Target, BolA protein from Chytridiomycetes: MPGPMYSRIEEKLRTALQPTTLEIVDDSAKHKGHAAMRGVTGGETHFRVTAVSPKFEGKPAVQRHKLVYEILDQELKNGLHALSITAKTPAEYQKLQGS

Starting nanobody, numbered sequentially along the chain: EVQLVESGGGLVQPGGSLRLSCVGSGRNASIYHGGWYRQAPGQEPEFLARILEGDYPNYADSVKGRFTISRDLAKSTVYLQMDYLKPEDTAVYYCNAVGAYSWEEAWGQGTQVTVSS

The predicted pose of the binder on its target:
């Protein structure tokens, strides 16, 4: 069952990017906690996102990543520690599916 | 496994500045995301800043405009420049990093910052 960070990421990315494909993986690693940081190290902290959207057309990869960071600014401040982004146009994604 | 060590803390008067350093070492010391948190006694830890891919910074509202995060990838070091320090900035400051290969979070042991007249 997806947690609250997953749902927030999905809602914000769907709203902002209107993607033709959106895949979100909660990849939060189990790791040994730092005693002073226990409240920070638990929960949904590591995500991998694949977003396919026509809104990426004409943008180099750095600009696509910056756009995603801007969309998720509040989440990055509030518990999202690591975000790996794959950002493609529909044409780019269709070529990958054809291989 | 990456190991992180903070330095640069100390005693400073209100209005002063400090620059914190966080040095990564070990087998996979490459840093993907670097960040800073602080914890005052009896309080929950507070996020301060994170530096993301492409040197994109993200700041907590409480420190925006006063703190600046940066990094030097060749030295595996993340910095926090703290200006216009106030007594409420007194805390233990912790760095963290997510390794470029391991995708695991590492934390430093902390450095004390005290802002007092």
């Amino acid at each position: 069952m997806p947690g609250p960070m997953y749902s927030r990421i999905e809602e914000k990315l769907r709203t902002a990017l209107q993607p033709t494909t959106l895949e979100i993986v909660d990849d939060s690693a189990k790791h040994k906690g730092h005693a002073a940081m226990r409240g920070v190290t638990g929960g949904e902290t590591h995500f991998r996102v694949t977003a396919v959207s026509p809104k990426f057309e004409g943008k180099p990869a750095v600009q696509r990543h910056k756009l995603v960071y801007e969309i998720l600014d509040q989440e990055l401040k509030n518990g999202l520690h690591a975000l790996s982004i794959t950002a493609k146009t529909p044409a780019e994604y269709q070529k990958l599916q054809g291989s | 496994e990456v190991q992180l060590v903070e330095s640069g803390g100390g005693l400073v008067q209100p209005g002063g500045s400090l620059r914190l350093s966080c040095v990564g070492s070990g087998r996979n010391a490459s840093i993907y995301h670097g960040g800073w948190y602080r914890q005052a006694p009896g309080q929950e830890p507070e996020f301060l800043a994170r530096i993301l891919e492409g040197d994109y910074p993200n700041y907590a509202d409480s420190v925006k405009g006063r703190f600046t995060i940066s990094r030097d990838l060749a030295k595996s070091t993340v910095y926090l420049q703290m200006d216009y320090l106030k007594p409420e900035d007194t805390a233990v400051y912790y760095c963290n990093a997510v390794g470029a290969y391991s995708w695991e979070e590492a934390w430093g042991q902390g450095t004390q910052v005290t802002v007092s007249s």

All structures and changes in binding described here come from computational prediction, and none has been measured experimentally.

## Candidate 1: Y56→N

Y56 in the binder's CDR2 lies against K66, Y69 and E70 on a target helix. With Y56→N, predicted affinity decreases, and the starting design remains the template. The candidate cannot be placed reliably on the target, possibly because a short amide covers too little of the helix.

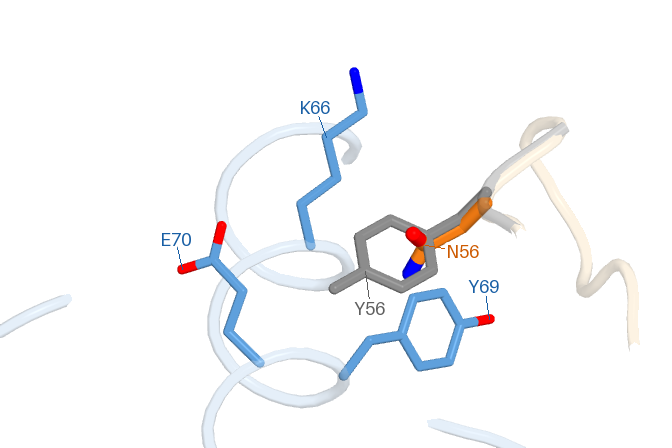
Y56→N overlaid on the template's pose near target K66, Y69 and E70, with the old side chain gray, the new one orange and target residues blue. In every panel, a dashed line is a polar contact in that particular model; the text follows the consensus of the predictions, so the two can differ.

## Candidate 2: R50→Q, E105→S

Binder R50 (CDR2) hydrogen-bonds to the backbone of target L76 and touches H81, while E105 (CDR3) contacts target H46 and hydrogen-bonds to H81. Predicted affinity decreases when both are replaced. No dependable binding mode emerges. Shortening both partners of target H81 may leave that loop unsupported.

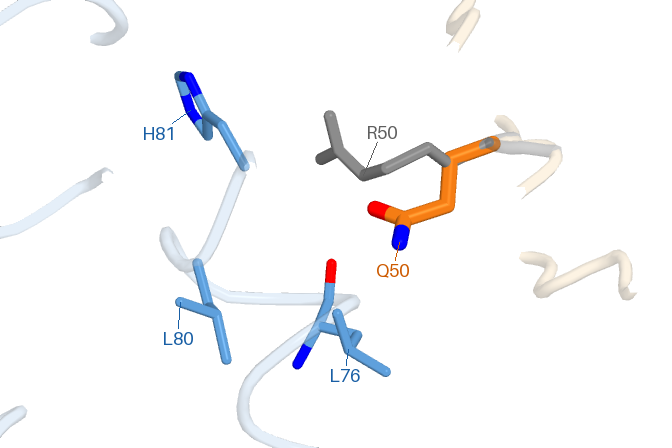
R50→Q overlaid on the template's pose near target L76, L80 and H81.

## Candidate 3: Y32→M, Y56→L

Binder Y32 (CDR1) grazes target L83 and S84, and Y56 covers the helix at target K66, Y69 and E70. This pair decreases predicted affinity, again leaving the binding mode uncertain. Leucine may be a poor stand-in for the ring at 56, although M32 could also be responsible.

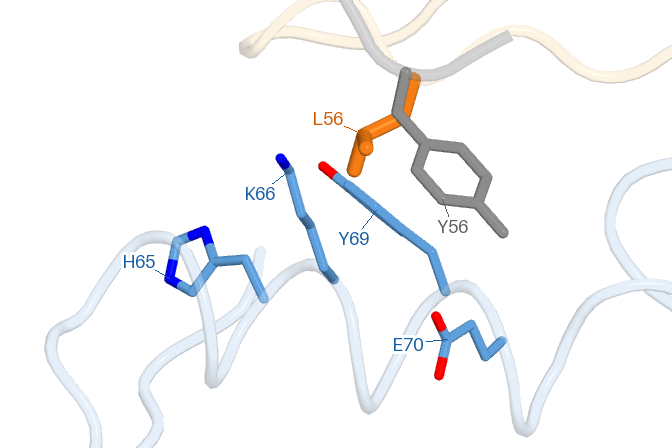
Y56→L overlaid on the template's pose near target H65, K66, Y69 and E70.

## Candidate 4: G54→F

G54 in the binder's CDR2 has no side chain and no consistent target contact. G54→F brings a large increase in predicted affinity, and this candidate becomes the template. The ring settles against target A61, V62 and H65, and neighboring binder E53 also leans on H65. Burying this largely nonpolar helical patch probably outweighs the loss of binder R50's hydrogen bond to target L76.

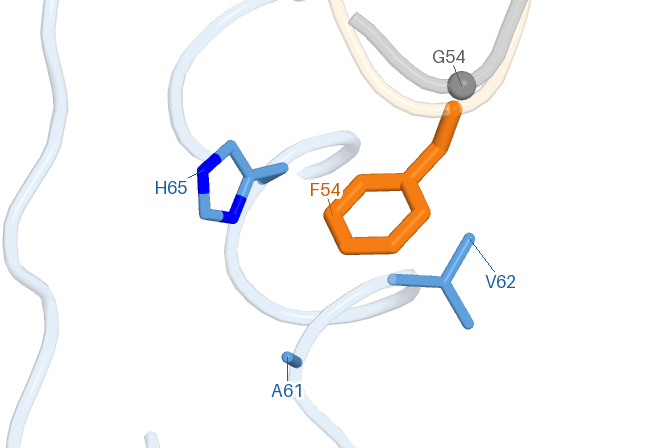
G54→F beside target A61, V62 and H65.

## Candidate 5: N58→W, W103→H

Binder N58 (CDR2) hydrogen-bonds to target D73 and touches L76 and K77. W103 (CDR3) spreads over target strand residues H46, R48, A82 and S84. Predicted affinity decreases sharply. W58 reaches target Y69, D73 and L76, but H103 retains only a backbone hydrogen bond to target H31. Uncovering the strands is a plausible cause, though the substitutions are not tested separately.

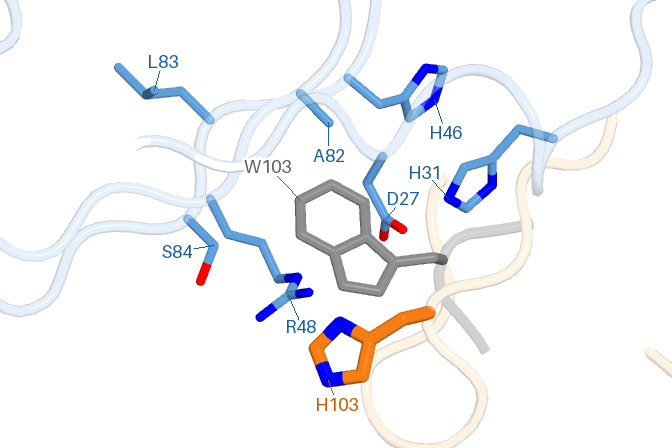
W103→H near target H31, H46, R48, A82 and S84.

## Candidate 6: N58→D, Y59→Q

Binder N58 sits among target D73, L76 and K77, and the adjacent Y59 only brushes K77. The result is a decrease in predicted affinity. D58 forms a salt bridge with target K77 but puts a negative charge beside D73, while Q59 stays marginal. Repulsion where there was a hydrogen bond may cost more than the salt bridge returns.

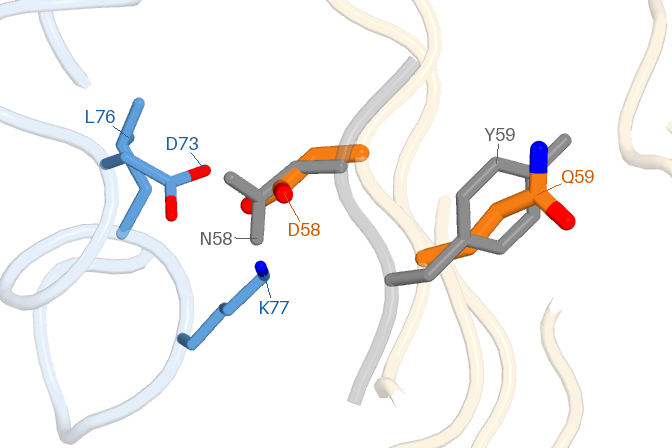
N58→D and Y59→Q near target D73, L76 and K77.

## Candidate 7: E53→T, F54→H

Binder E53 rests against and hydrogen-bonds to target H65, and its backbone bonds to Y69. F54 covers target A61, V62 and H65. Changing both decreases predicted affinity. T53 adds a side-chain hydrogen bond to target Y69 but leaves H65, and H54 no longer reaches A61. Thinner, more polar coverage of the helix could explain the loss.

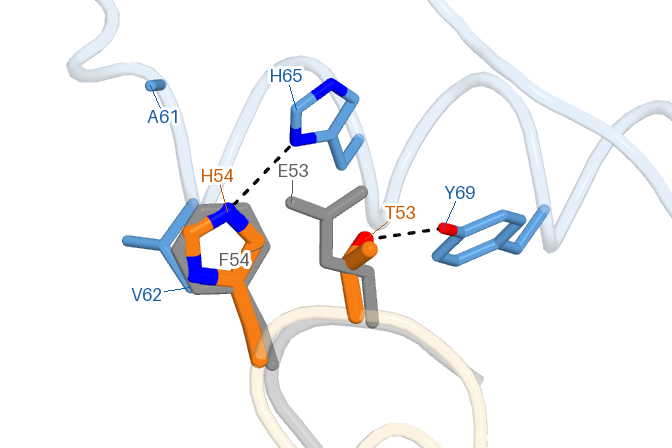
E53→T and F54→H near target A61, V62, H65 and Y69.

## Candidate 8: R50→D, W103→Y

Binder R50 lies against target H81, and W103 against target H46, R48, A82 and S84. A large decrease in predicted affinity follows, with no trustworthy placement of the binder. The charge reversal at 50, the smaller ring at 103, or both may disrupt the interface.

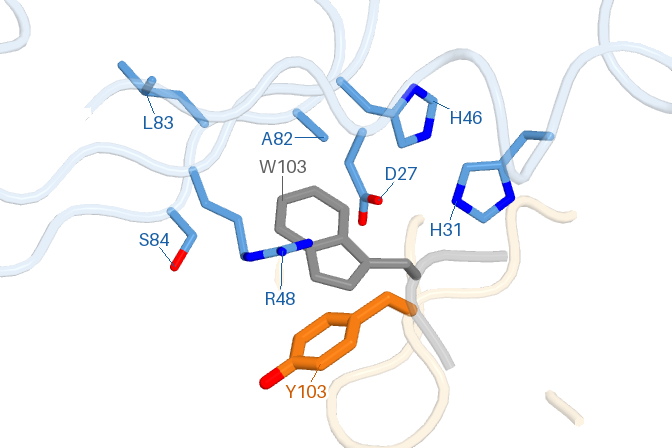
W103→Y overlaid on the template's pose near target H46, R48, A82 and S84.

## Candidate 9: Y32→F, E104→D

In the template, binder Y32 hydrogen-bonds to the backbone of target L83, while E104 (CDR3) skims target H31. Predicted affinity increases, and both substitutions enter the template. F32 lies against target L83 and S84, D104 has no lasting contact, and binder W103 picks up target D27. Removing the hydroxyl may let the ring sit closer to the strand, but D104 could contribute indirectly.

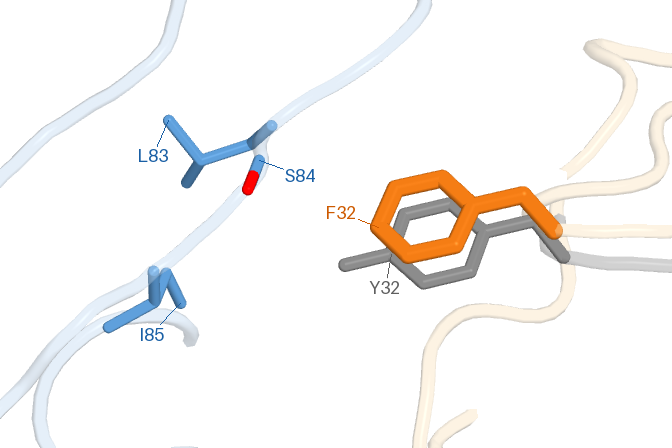
Y32→F beside target L83, S84 and I85.

## Candidate 10: H33→S

Binder H33 (CDR1) hydrogen-bonds to the backbone of target H81 and touches A82 and L83. With serine, predicted affinity is essentially unchanged, so the template is kept. S33 preserves the hydrogen bond, and binder F32 takes over the contact with target A82. The histidine ring thus appears dispensable.

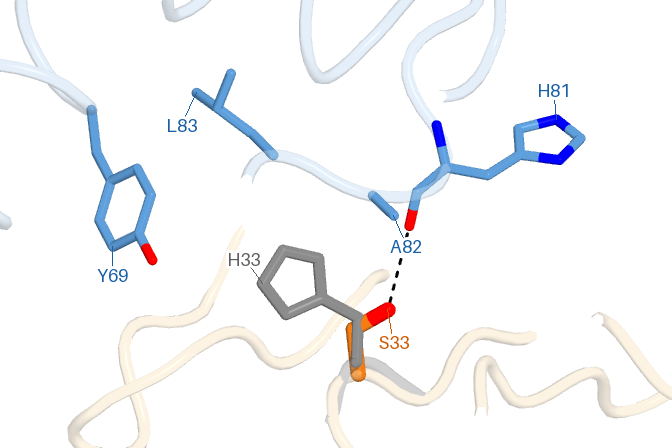
H33→S near target H81, A82 and L83.

## Candidate 11: F54→R, Y56→V

Binder F54 covers target A61, V62 and H65, and Y56 meets target K66 and Y69. Here predicted affinity decreases steeply. R54 and V56 touch the same residues as before, so the contacts alone explain little, although binder N58 loses target K77 and E105 loses target H46. A charge on a mostly nonpolar patch and a much smaller side chain at 56 are both suspects.

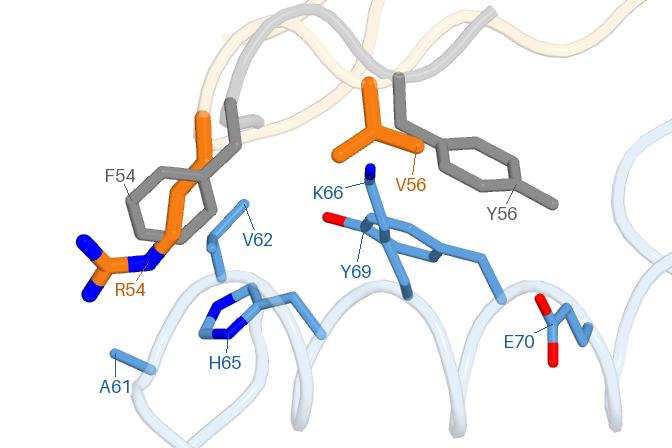
F54→R and Y56→V along target A61, V62, H65, K66 and Y69.

## Candidate 12: H33→F, L52→V

Binder H33 bonds to the backbone of target H81 and touches A82 and L83, while L52 (CDR2) bridges target Y69 and L76. The pair causes a large decrease in predicted affinity. F33 adds target Y69 but forfeits the hydrogen bond, V52 falls short of L76, and binder F32 loses target L83 and S84. Crowding at 33 or a gap at 52 could be to blame.

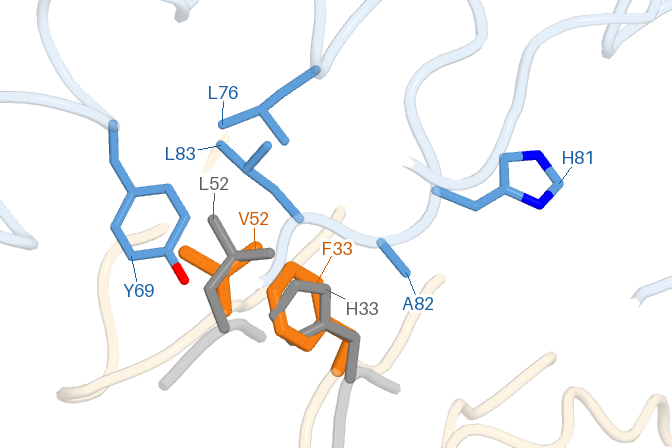
H33→F and L52→V among target Y69, L76, H81, A82 and L83.

## Candidate 13: H33→S, N58→I

Binder H33 sits against target H81, A82 and L83, and N58 hydrogen-bonds to target D73 and touches K77. Predicted affinity increases, making this candidate the template. S33 keeps the backbone bond to target H81, while I58 exchanges the D73 bond for contact with L76 alongside K77. Binder Y37 and V98 also close in on target H81. Since H33→S alone is neutral, the gain probably comes from isoleucine's nonpolar fit, perhaps helped by the serine.

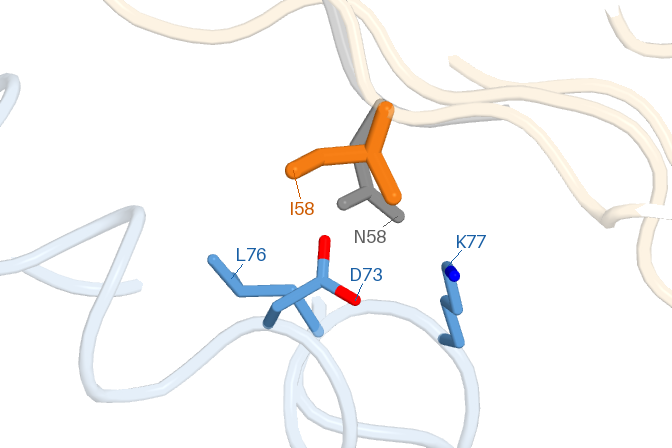
N58→I beside target D73, L76 and K77.

## Candidate 14: R50→Q

Binder R50 rests against target H81. Substituting glutamine decreases predicted affinity. Q50 hydrogen-bonds to the backbone of target L76 and L80, but H81 loses contact with both this position and binder Y37, and binder F32 loses target A82 and S84. Enclosing H81 with a long side chain seems to matter more than the added hydrogen bonds.

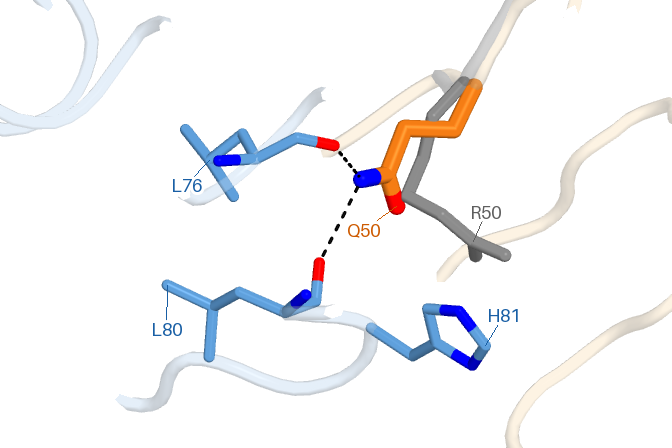
R50→Q near target L76, L80 and H81.

## Candidate 15: F54→L

The ring of binder F54 spans target A61, V62 and H65. Predicted affinity decreases with leucine in its place. L54 keeps target V62 and H65 but misses A61, and binder E53 slips off H65. Hydrophobicity alone is apparently not enough here.

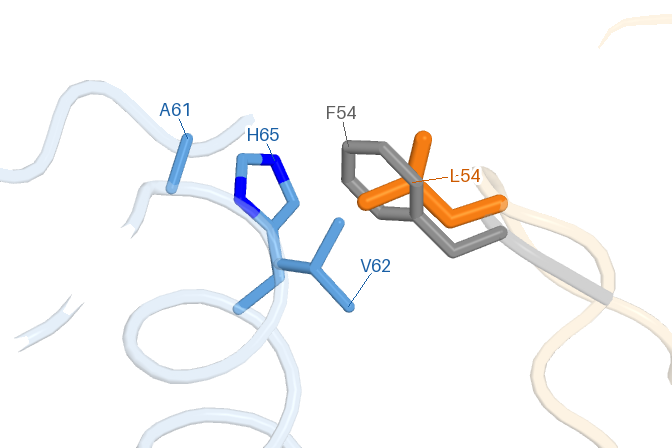
F54→L beside target A61, V62 and H65.

## Candidate 16: E53→D

Binder E53 lies along target H65. Shortening it to aspartate leads to a decrease in predicted affinity. D53 makes a backbone hydrogen bond to target Y69 but no longer touches H65. With the charge conserved, reach is the likely difference.

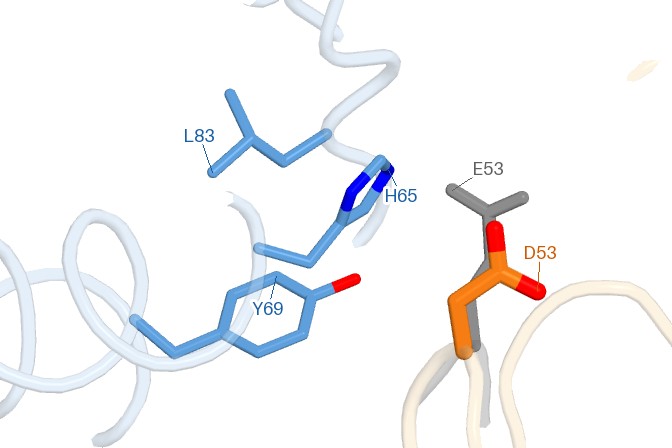
E53→D near target H65, Y69 and L83.

## Candidate 17: F54→M

This substitution replaces the binder ring that covers target A61, V62 and H65 with a flexible chain. Predicted affinity decreases. M54 touches the same residues, so local contacts do not account for the result, though binder Y37 and W107 lose target H81. A flat, rigid ring may fit the patch better and lose less freedom on binding.

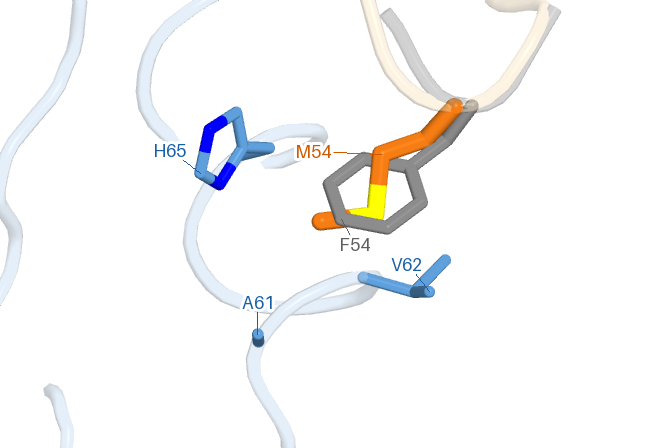
F54→M beside target A61, V62 and H65.

## Candidate 18: E53→D, D104→E

Binder E53 touches target H65, and D104 hydrogen-bonds to target H31 in the current template. Together the substitutions decrease predicted affinity, and the template stands. D53 again trades target H65 for a backbone bond to Y69, while E104 moves to target H34 and binder S102 loses its bond to target H31. E53→D is unfavorable by itself, so the effect of D104→E is unclear.

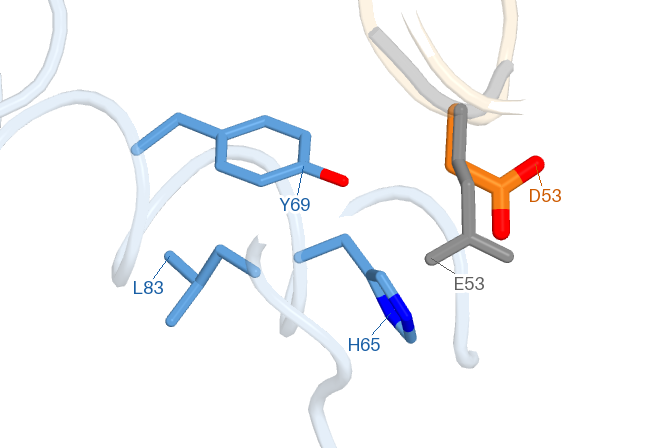
E53→D near target H65, Y69 and L83.

## Overall design

Candidate 13 is the best design, carrying Y32→F, H33→S, G54→F, N58→I and E104→D. Its modelled interface is confident, and its predicted affinity is far above that of the starting nanobody.

Final sequence: EVQLVESGGGLVQPGGSLRLSCVGSGRNASIFSGGWYRQAPGQEPEFLARILEFDYPIYADSVKGRFTISRDLAKSTVYLQMDYLKPEDTAVYYCNAVGAYSWDEAWGQGTQVTVSS

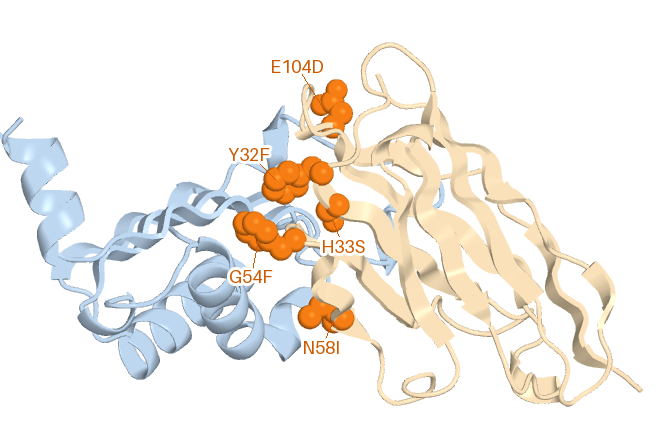
The final complex, with the target pale blue, the binder pale orange and side chains that differ from the start as orange spheres.

## What the target favors

Along the target's helical face, the predictions favor broad side-chain coverage from CDR2. The clearest preference is phenylalanine at binder 54, over target A61, V62 and H65, where glycine, leucine and methionine all fare worse. Glutamate at 53 reaches target H65, tyrosine at 56 covers K66 and Y69, and isoleucine at 58 suits L76 and K77. Leucine at 52 bridges target Y69 and L76, though it is changed only as part of a pair.

At the target's strands and H81 loop, the favored binder has arginine at 50, phenylalanine at 32, a hydrogen-bonding residue at 33 and tryptophan at 103. Evidence for 32 and 103 comes only from paired substitutions. Binder framework residues Y37, P45, Y94 and W107 cover target M37, V40 and H81, and binder D61 pairs with target K77, but none of these is varied.

The predictions argue against shortening binder 50, 53 or 56. Less directly, they disfavor smaller residues at 52 and 103, a bulky nonpolar ring at 33, polar or charged residues at 54, and an acid at 58 beside target D73. Extra hydrogen bonds or salt bridges are not expected to make up for lost close packing.